# Designing a minibinder against a PRC-barrel domain

How can a small protein grip a surface that mixes greasy strands with polar loops? Nonpolar side chains need to be covered closely, while exposed backbone groups need hydrogen-bond partners to replace the water they lose. That is the challenge at this site on a PRC-barrel domain-containing protein from an Acidobacteriota bacterium.

Target sequence: MAATKEFKGKLLISNTDGKNLGEIKDVFLSRDATQIVGVFLGKTGILNRKAQLIDWKKVALFGTDAWLIAGSDTVKNQDEFDGGEAFINADDLRGREIQTDGGSKIATVADVIVDNTGKILGFALDKVYAEGPLSQSNQIARAAIFDLGNNDKPMITVLEQAETLKLQ

Starting binder, 86 residues: MKKLSKKEKKKLSIFIHVLLLMYIQGKMEGMSDDEFIKKQMIMAYVSELKSDNTSKKEVEKLIKKLVKKYSKYDIETLKEIAQKRN

The two are predicted to dock like this:
Amino acid sequence: MAATKEFKGKLLISNTDGKNLGEIKDVFLSRDATQIVGVFLGKTGILNRKAQLIDWKKVALFGTDAWLIAGSDTVKNQDEFDGGEAFINADDLRGREIQTDGGSKIATVADVIVDNTGKILGFALDKVYAEGPLSQSNQIARAAIFDLGNNDKPMITVLEQAETLKLQ
Amino acid sequence: MKKLSKKEKKKLSIFIHVLLLMYIQGKMEGMSDDEFIKKQMIMAYVSELKSDNTSKKEVEKLIKKLVKKYSKYDIETLKEIAQKRN
Repeated sequence: MAATKEFKGKLLISNTDGKNLGEIKDVFLSRDATQIVGVFLGKTGILNRKAQLIDWKKVALFGTDAWLIAGSDTVKNQDEFDGGEAFINADDLRGREIQTDGGSKIATVADVIVDNTGKILGFALDKVYAEGPLSQSNQIARAAIFDLGNNDKPMITVLEQAETLKLQ
Repeated sequence: MKKLSKKEKKKLSIFIHVLLLMYIQGKMEGMSDDEFIKKQMIMAYVSELKSDNTSKKEVEKLIKKLVKKYSKYDIETLKEIAQKRN
């Protein structure tokens, strides 16, 4: 179990030729925010800056200072991935408010929590407005989030489920 | 070496860390220690992580030292060593 901010700054090294592919800037997630799908290296280009990603399936080994990547020529533009237009940058979720369907404030997202396969277990919380289980755990399970929202809309939960569902 | 700058020491530390990851990968693939040493000598010559002031002989010594240190551990123990923070 890891918070995805912890990945930032680790080197990405090709295991076939030893080349430095860059540093982890963040991770990209599936549309439904259930799985890491890409390792984000940053954007390139002047006018139409394109996100550079390595397919999550290419990560062969995890180290403290570096990750090994299976193969060479693994850095692709986001638009080269099937369904890549729907990928979510994890940073777009950080700071997002979590509310009930009725508009009551529950918390804000601090980070994305994943297992060692890149499955999203849930979210770490920054501010928790309700006293109770959430203010003690500072976590909410992915399964408790029914709508991810967007830059203009909060995530939606049901308070009972937010307090009872476990990260899995 | 007493003559390494702070920047050079950091590069060397990262290089050694990457060598450990490569060693683990090689063991998972059934690579012998001799095969690993030969492969890493070639790869180290083209690696961007190698210091410009490090000789071929010094690189070979580092690779052999790493193998000697870690050859006694199983793969799962090596993975734990590579993933621990100090």

Every structure here, and every verdict on whether binding rises, falls or holds, comes from computation rather than measurement. Each round modifies the current lead, the best design so far. Residues belong to the binder unless marked as the target's.

## Round 1: L21F/M43N

Problem: L21, in helix 1, rests against target G63, A66 and L68, while loop residue M43 covers target D17 and G18. Is L21F/M43N predicted to gain affinity?

Solution: No, predicted affinity falls sharply, and the model finds no reliable binding arrangement. Phenylalanine may be too bulky for leucine's place, though the shorter, polar N43 could also contribute.

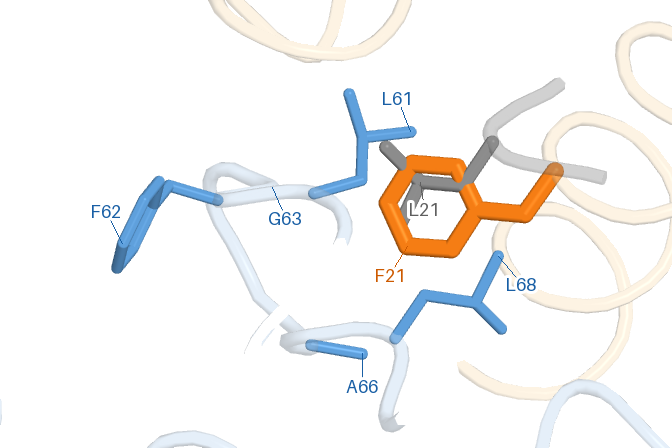
L21F beside target G63, A66 and L68, with the old side chain gray, the new one orange and target residues blue. The close-ups each come from a single predicted structure, whose polar contacts are dashed; the text follows the consensus of the predictions, so the two can differ.

## Round 2: M43S/Q83E

Problem: M43 lies against target D17 and G18. Q83, in helix 5, hydrogen-bonds to the target's F62 backbone and, through its own backbone, to target T64. True or false: M43S/Q83E makes a weaker predicted binder.

Solution: True, modelled binding weakens. S43 only grazes target D17. E83 keeps the bond to target T64 but merely leans on target F62, plausibly because glutamate lacks glutamine's hydrogen-bond donor.

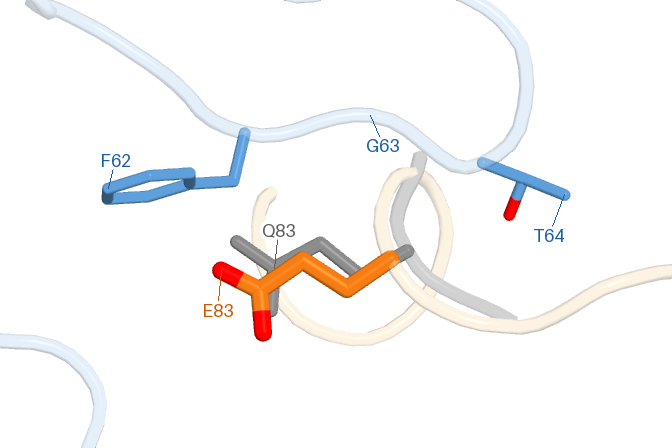
Q83E near target F62, G63 and T64.

## Round 3: I14V/Q25P

Problem: In helix 1, I14 brushes target L11, and Q25 skims target N15, A60, L61 and L68. True or false: I14V/Q25P is expected to bind less tightly than the current lead.

Solution: True, predicted binding is far weaker, with no trustworthy placement on the target. Proline lacks the backbone NH a helix relies on, making it the likelier cause.

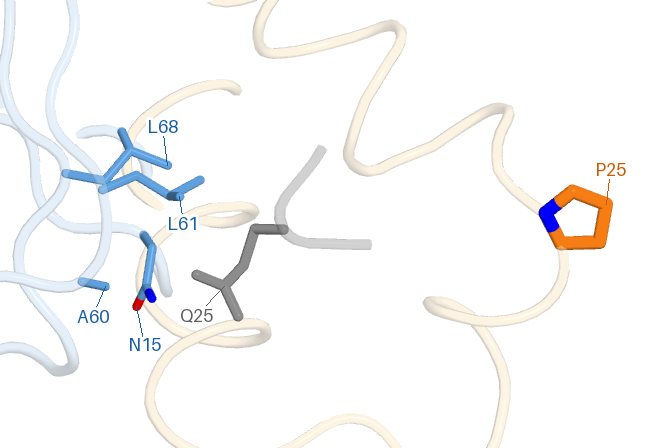
Q25P overlaid on the earlier design's pose, near target N15, A60, L61 and L68.

## Round 4: V18L/M22Y

Problem: Also in helix 1, V18 contacts target I13, and M22 contacts target N15 and L68. Would V18L/M22Y disrupt modelled binding?

Solution: Yes, severely, in the prediction. L18 still meets target I13. Y22 keeps target N15 and hydrogen-bonds to the target's S14 backbone, but leaves target L68, while M43 slips off target G18. The new bond may not repay the lost packing.

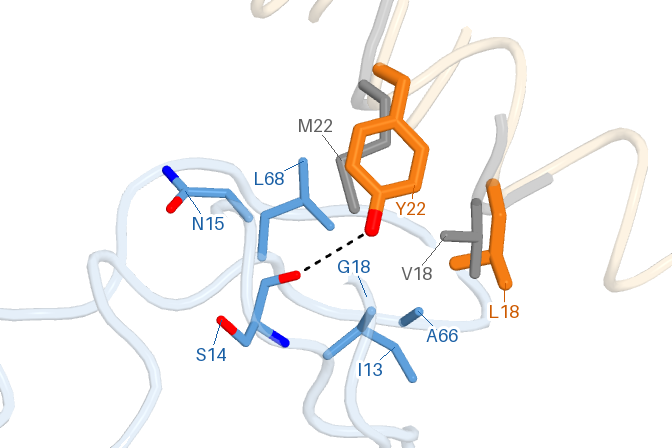
M22Y and V18L near target I13, S14, N15 and L68.

## Round 5: K39R/R85K

Problem: K39, in helix 2, grazes target N15, and loop residue R85 grazes target E6 and T64. Does K39R/R85K raise predicted affinity?

Solution: Yes, computed affinity improves, and this becomes the current lead. R39 makes no lasting target contact, K85 just brushes target T64, and M43 loses target G18. Both substitutions conserve charge, and the contacts do not explain the gain.

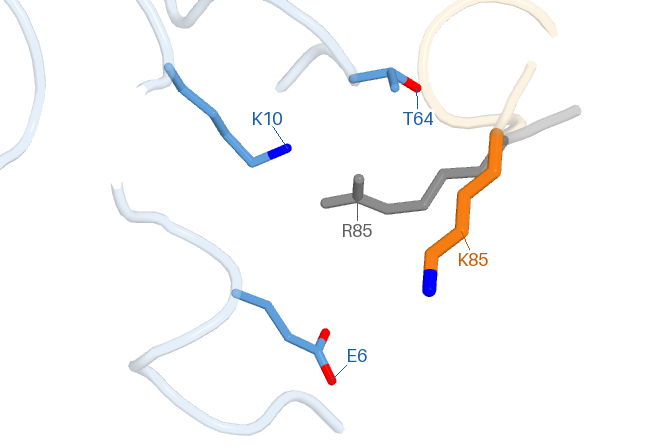
R85K near target E6, K10 and T64.

## Round 6: A44L/E48Q

Problem: In helix 3, A44 has no persistent target contact, and E48 lightly touches target N20. True or false: A44L/E48Q weakens predicted binding.

Solution: True, expected binding drops. Neither new residue holds on to the target, and so small a change in contacts leaves the cause unclear.

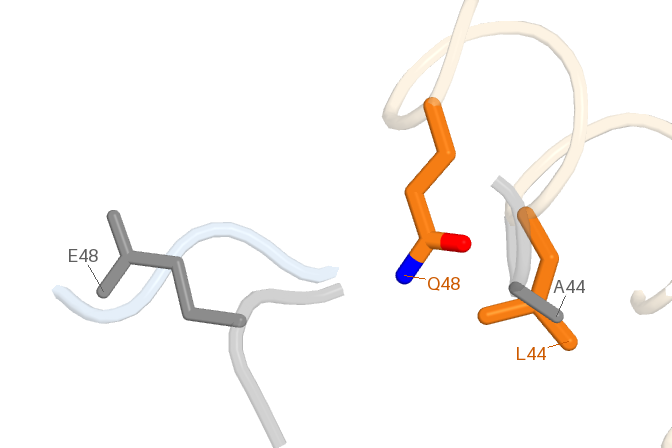
E48Q and A44L, with the old binder overlaid on the new pose and no target residue close enough to draw.

## Round 7: M22A/I24S

Problem: M22 spans target N15 and L68, and I24, in helix 1, sits against target L61. True or false: M22A/I24S should bind less tightly than the current lead in the model.

Solution: True, far less tightly by prediction, and no dependable complex emerges. Shrinking both side chains probably strips nonpolar cover from the two target leucines.

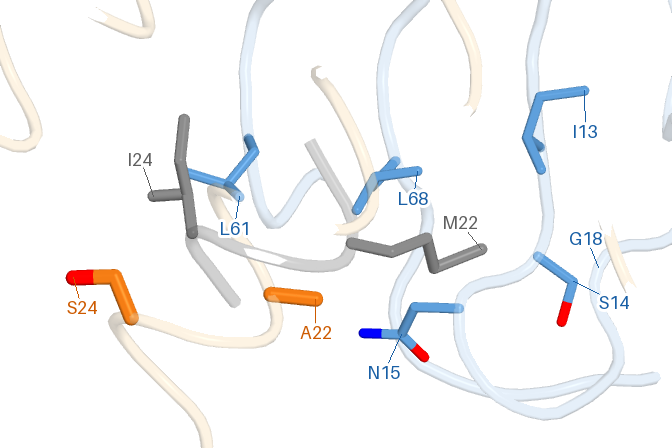
M22A and I24S overlaid on the earlier design's pose, near target N15, L61 and L68.

## Round 8: H17N/Q40M

Problem: H17, in helix 1, lies along target G63 to A66 and hydrogen-bonds to the backbone of target T64 and D65. Q40, in helix 2, has no stable target contact. Would H17N/Q40M disrupt predicted binding?

Solution: No, modelled binding looks about the same, and the current lead stays. N17 packs against target D65 and bonds to its backbone, so an amide can apparently do part of histidine's job. I14 gains contact with target D65, while Q83 loses its bond to target F62.

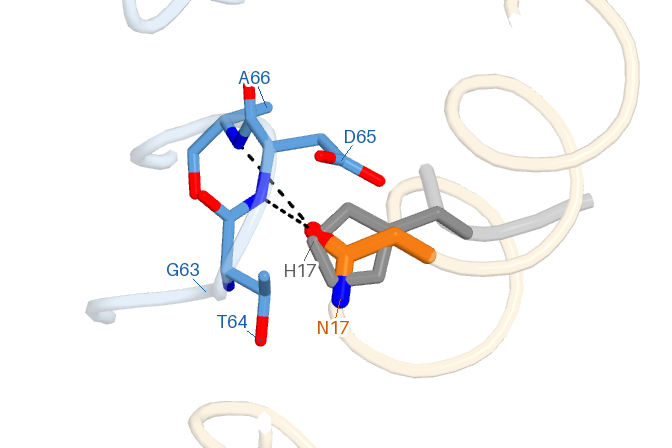
H17N beside target G63, T64, D65 and A66.

## Round 9: M28F/A82L

Problem: M28, in helix 1, skims target L61. A82, in helix 5, hydrogen-bonds through its backbone to target T64. Is M28F/A82L expected to gain affinity?

Solution: No, predicted affinity plunges. F28 still only skims target L61, which L82 and L21 now pack against. However, residues 82 to 84 all lose their bonds to target T64, and Q83 loses its bond to target F62. The larger leucine may displace this whole segment.

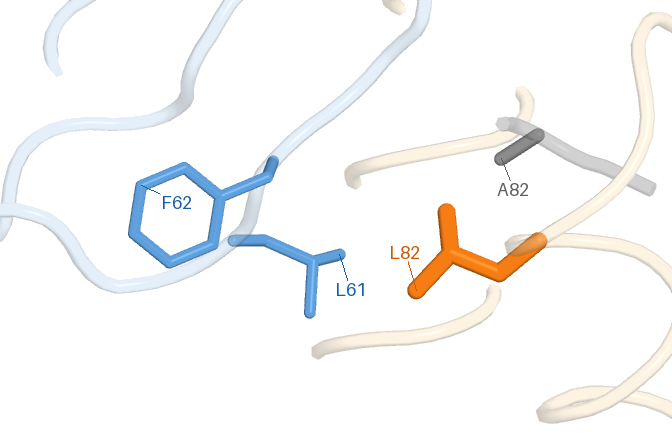
A82L near target L61 and F62.

## Round 10: M22K/L49A

Problem: M22 nestles against target N15 and L68, and loop residue L49 brushes target L11 and I13. True or false: M22K/L49A makes a weaker modelled binder.

Solution: True, much weaker in the model. K22 only grazes target G18 and L68, and A49 has no lasting contact. Like tyrosine and alanine, lysine seems a poor replacement for methionine's flexible, nonpolar chain, although none is tested alone.

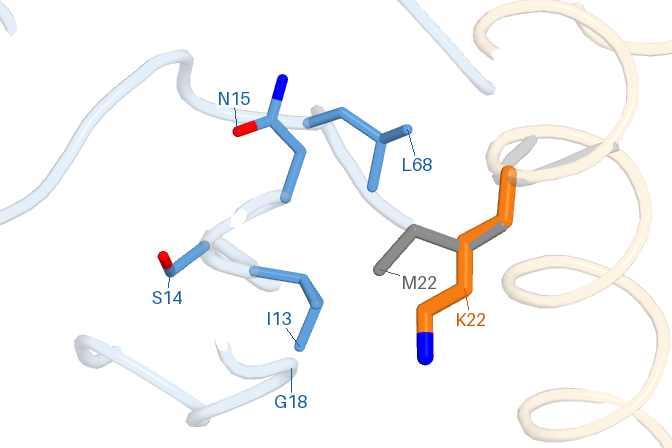
M22K near target N15, G18 and L68.

## Round 11: I24Y/L49K

Problem: I24 covers target L61, and L49 lightly meets target L11 and I13. True or false: I24Y/L49K is predicted to bind less tightly than the current lead.

Solution: True, computed binding is much poorer. Y24 keeps target L61, K49 makes no steady contact, and K85 gains packing and a backbone bond with target T64, plus a salt bridge to target D65. Yet H17 loses packing against target T64 and A66, and M22 against target N15, suggesting that helix 1 shifts unfavorably.

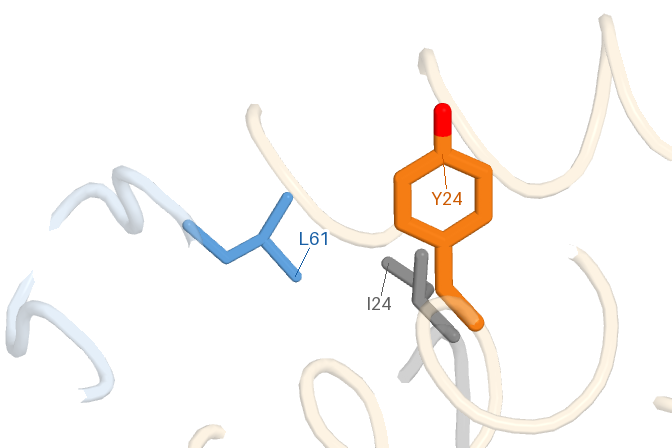
I24Y beside target L61.

## Round 12: L49P/K85Q

Problem: L49 skims target L11 and I13, and K85 skims target T64. Would L49P/K85Q disrupt computed binding?

Solution: Yes, predicted binding suffers. Q85 still skims target T64, but P49 loses touch with the target. Leucine's light nonpolar contact may matter, as may the lost positive charge.

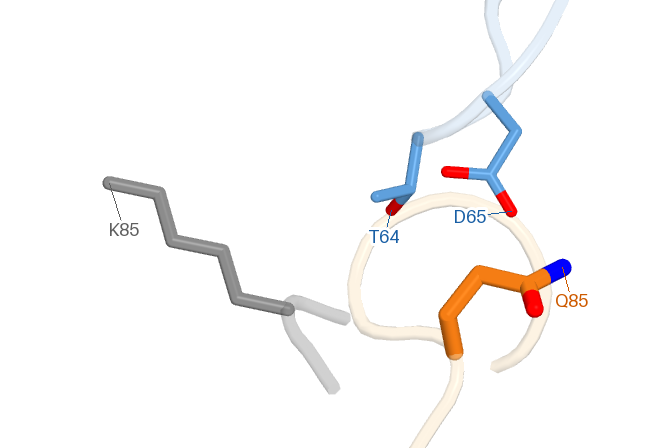
K85Q near target T64 and D65, with the old binder overlaid on the new pose.

## Round 13: L21F/A82L

Problem: L21 fits against target G63, A66 and L68, and the A82 backbone bonds to target T64. Does L21F/A82L increase modelled affinity?

Solution: No, predicted affinity drops steeply, with no convincing docked structure. Both substitutions add bulk near the same target segment, so crowding is plausible.

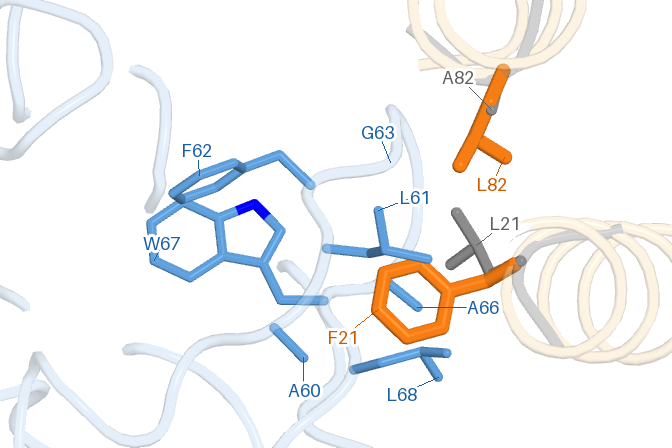
L21F and A82L overlaid on the earlier design's pose, near target L61, F62, G63, A66 and L68.

## Round 14: L21Y/K85R

Problem: L21 contacts target G63, A66 and L68, while K85 brushes target T64. True or false: L21Y/K85R weakens expected binding.

Solution: True, predicted binding is far weaker, and the binder's placement is uncertain. The starting design docks with R85, so suspicion falls on tyrosine, whose ring, like phenylalanine's, probably lacks room.

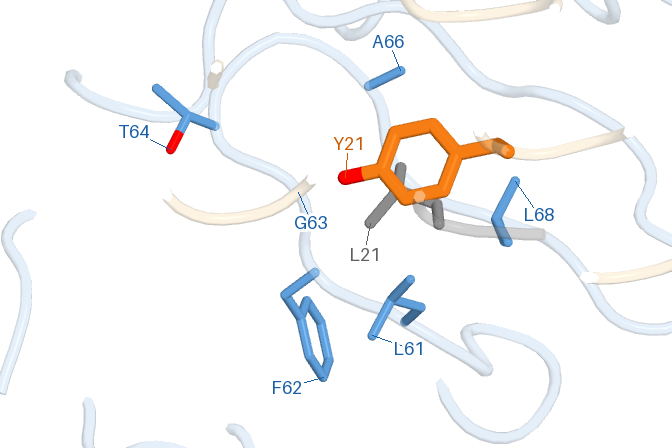
L21Y near target G63, A66 and L68.

## Round 15: H17N/S51L

Problem: H17 runs along target G63 to A66, bonding to the backbone of target T64 and D65. Loop residue S51 has no sustained target contact. True or false: H17N/S51L is modelled to bind less tightly than the current lead.

Solution: False; predicted binding tightens, making this the current lead. N17 packs along target G63 to D65 and bonds to the backbone of target T64, D65 and A66. I14 meets target D65, and A44 gains a backbone bond with target D17 and packing against target K19, though Q83 loses its bond to target F62. L51 makes no steady contact. Since H17N/Q40M is roughly neutral, asparagine cannot take sole credit, and L51 may help indirectly.

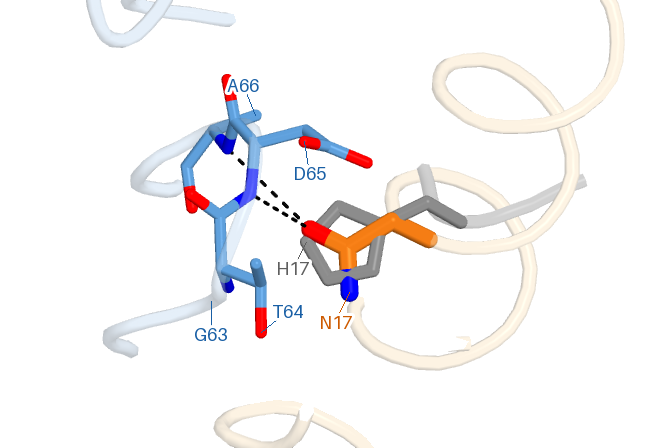
H17N alongside target G63, T64, D65 and A66.

## Round 16: Y45K/Q83L

Problem: Y45, in helix 3, packs against target G18 and shares a backbone hydrogen bond with it. Q83 rests on target F62, its backbone bonded to target T64. Would Y45K/Q83L disrupt predicted binding?

Solution: Yes, modelled binding deteriorates greatly. L83 keeps those contacts and adds target G63, but K45 disengages. N17 gains a bond to target D65, yet loses packing on target G63 and its bonds to the backbone of target T64 and D65. Weakened anchoring at both target loops is a likely explanation.

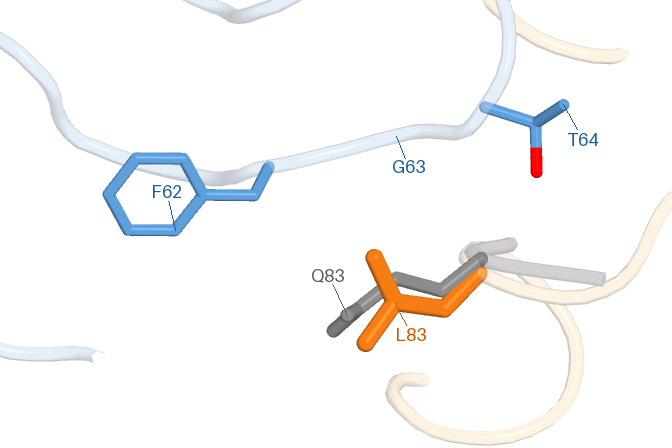
Q83L near target F62, G63 and T64.

## What this target asks of a binder

The best design comes from round 15 and carries H17N/K39R/S51L/R85K. It is predicted to bind far better than the start, with a confidently modelled interface.

Final binder: MKKLSKKEKKKLSIFINVLLLMYIQGKMEGMSDDEFIKRQMIMAYVSELKLDNTSKKEVEKLIKKLVKKYSKYDIETLKEIAQKKN

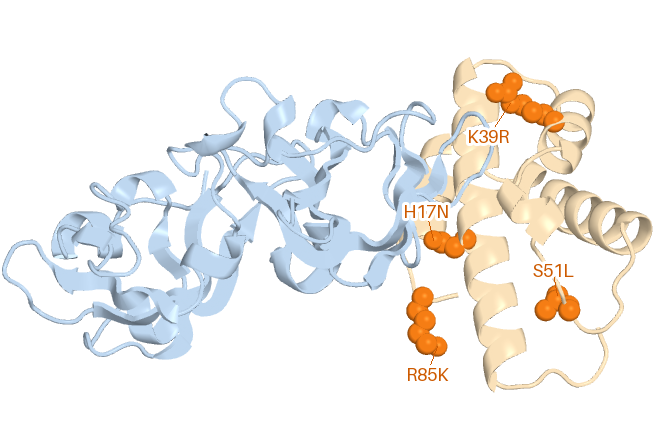
The final complex, with the target pale blue, the binder pale orange and side chains that differ from the start as orange spheres.

The predictions favor medium-sized, nonpolar, nonaromatic side chains along helix 1: V18 on target I13, L21 on target F62, G63, A66 and L68, M22 on target N15 and L68, and I24 on target L61.

At the target's T64 to A66 turn, they favor hydrogen bonding. Asparagine or histidine at 17 bonds to the target backbone, S13 bonds to target D65, and the backbone of residues 82 to 84 holds target T64, with a small alanine at 82 and glutamine at 83. At the target's T16 to K19 loop, M43, A44 and Y45 supply packing, and the latter two add backbone bonds.

Every round changes two residues, so individual effects remain inferences. Still, the predictions argue against rings at 21, replacing M22, I24 or L49, proline within helix 1 and extra bulk at 82. They do not reward new contacts that come at the cost of established packing and backbone bonds.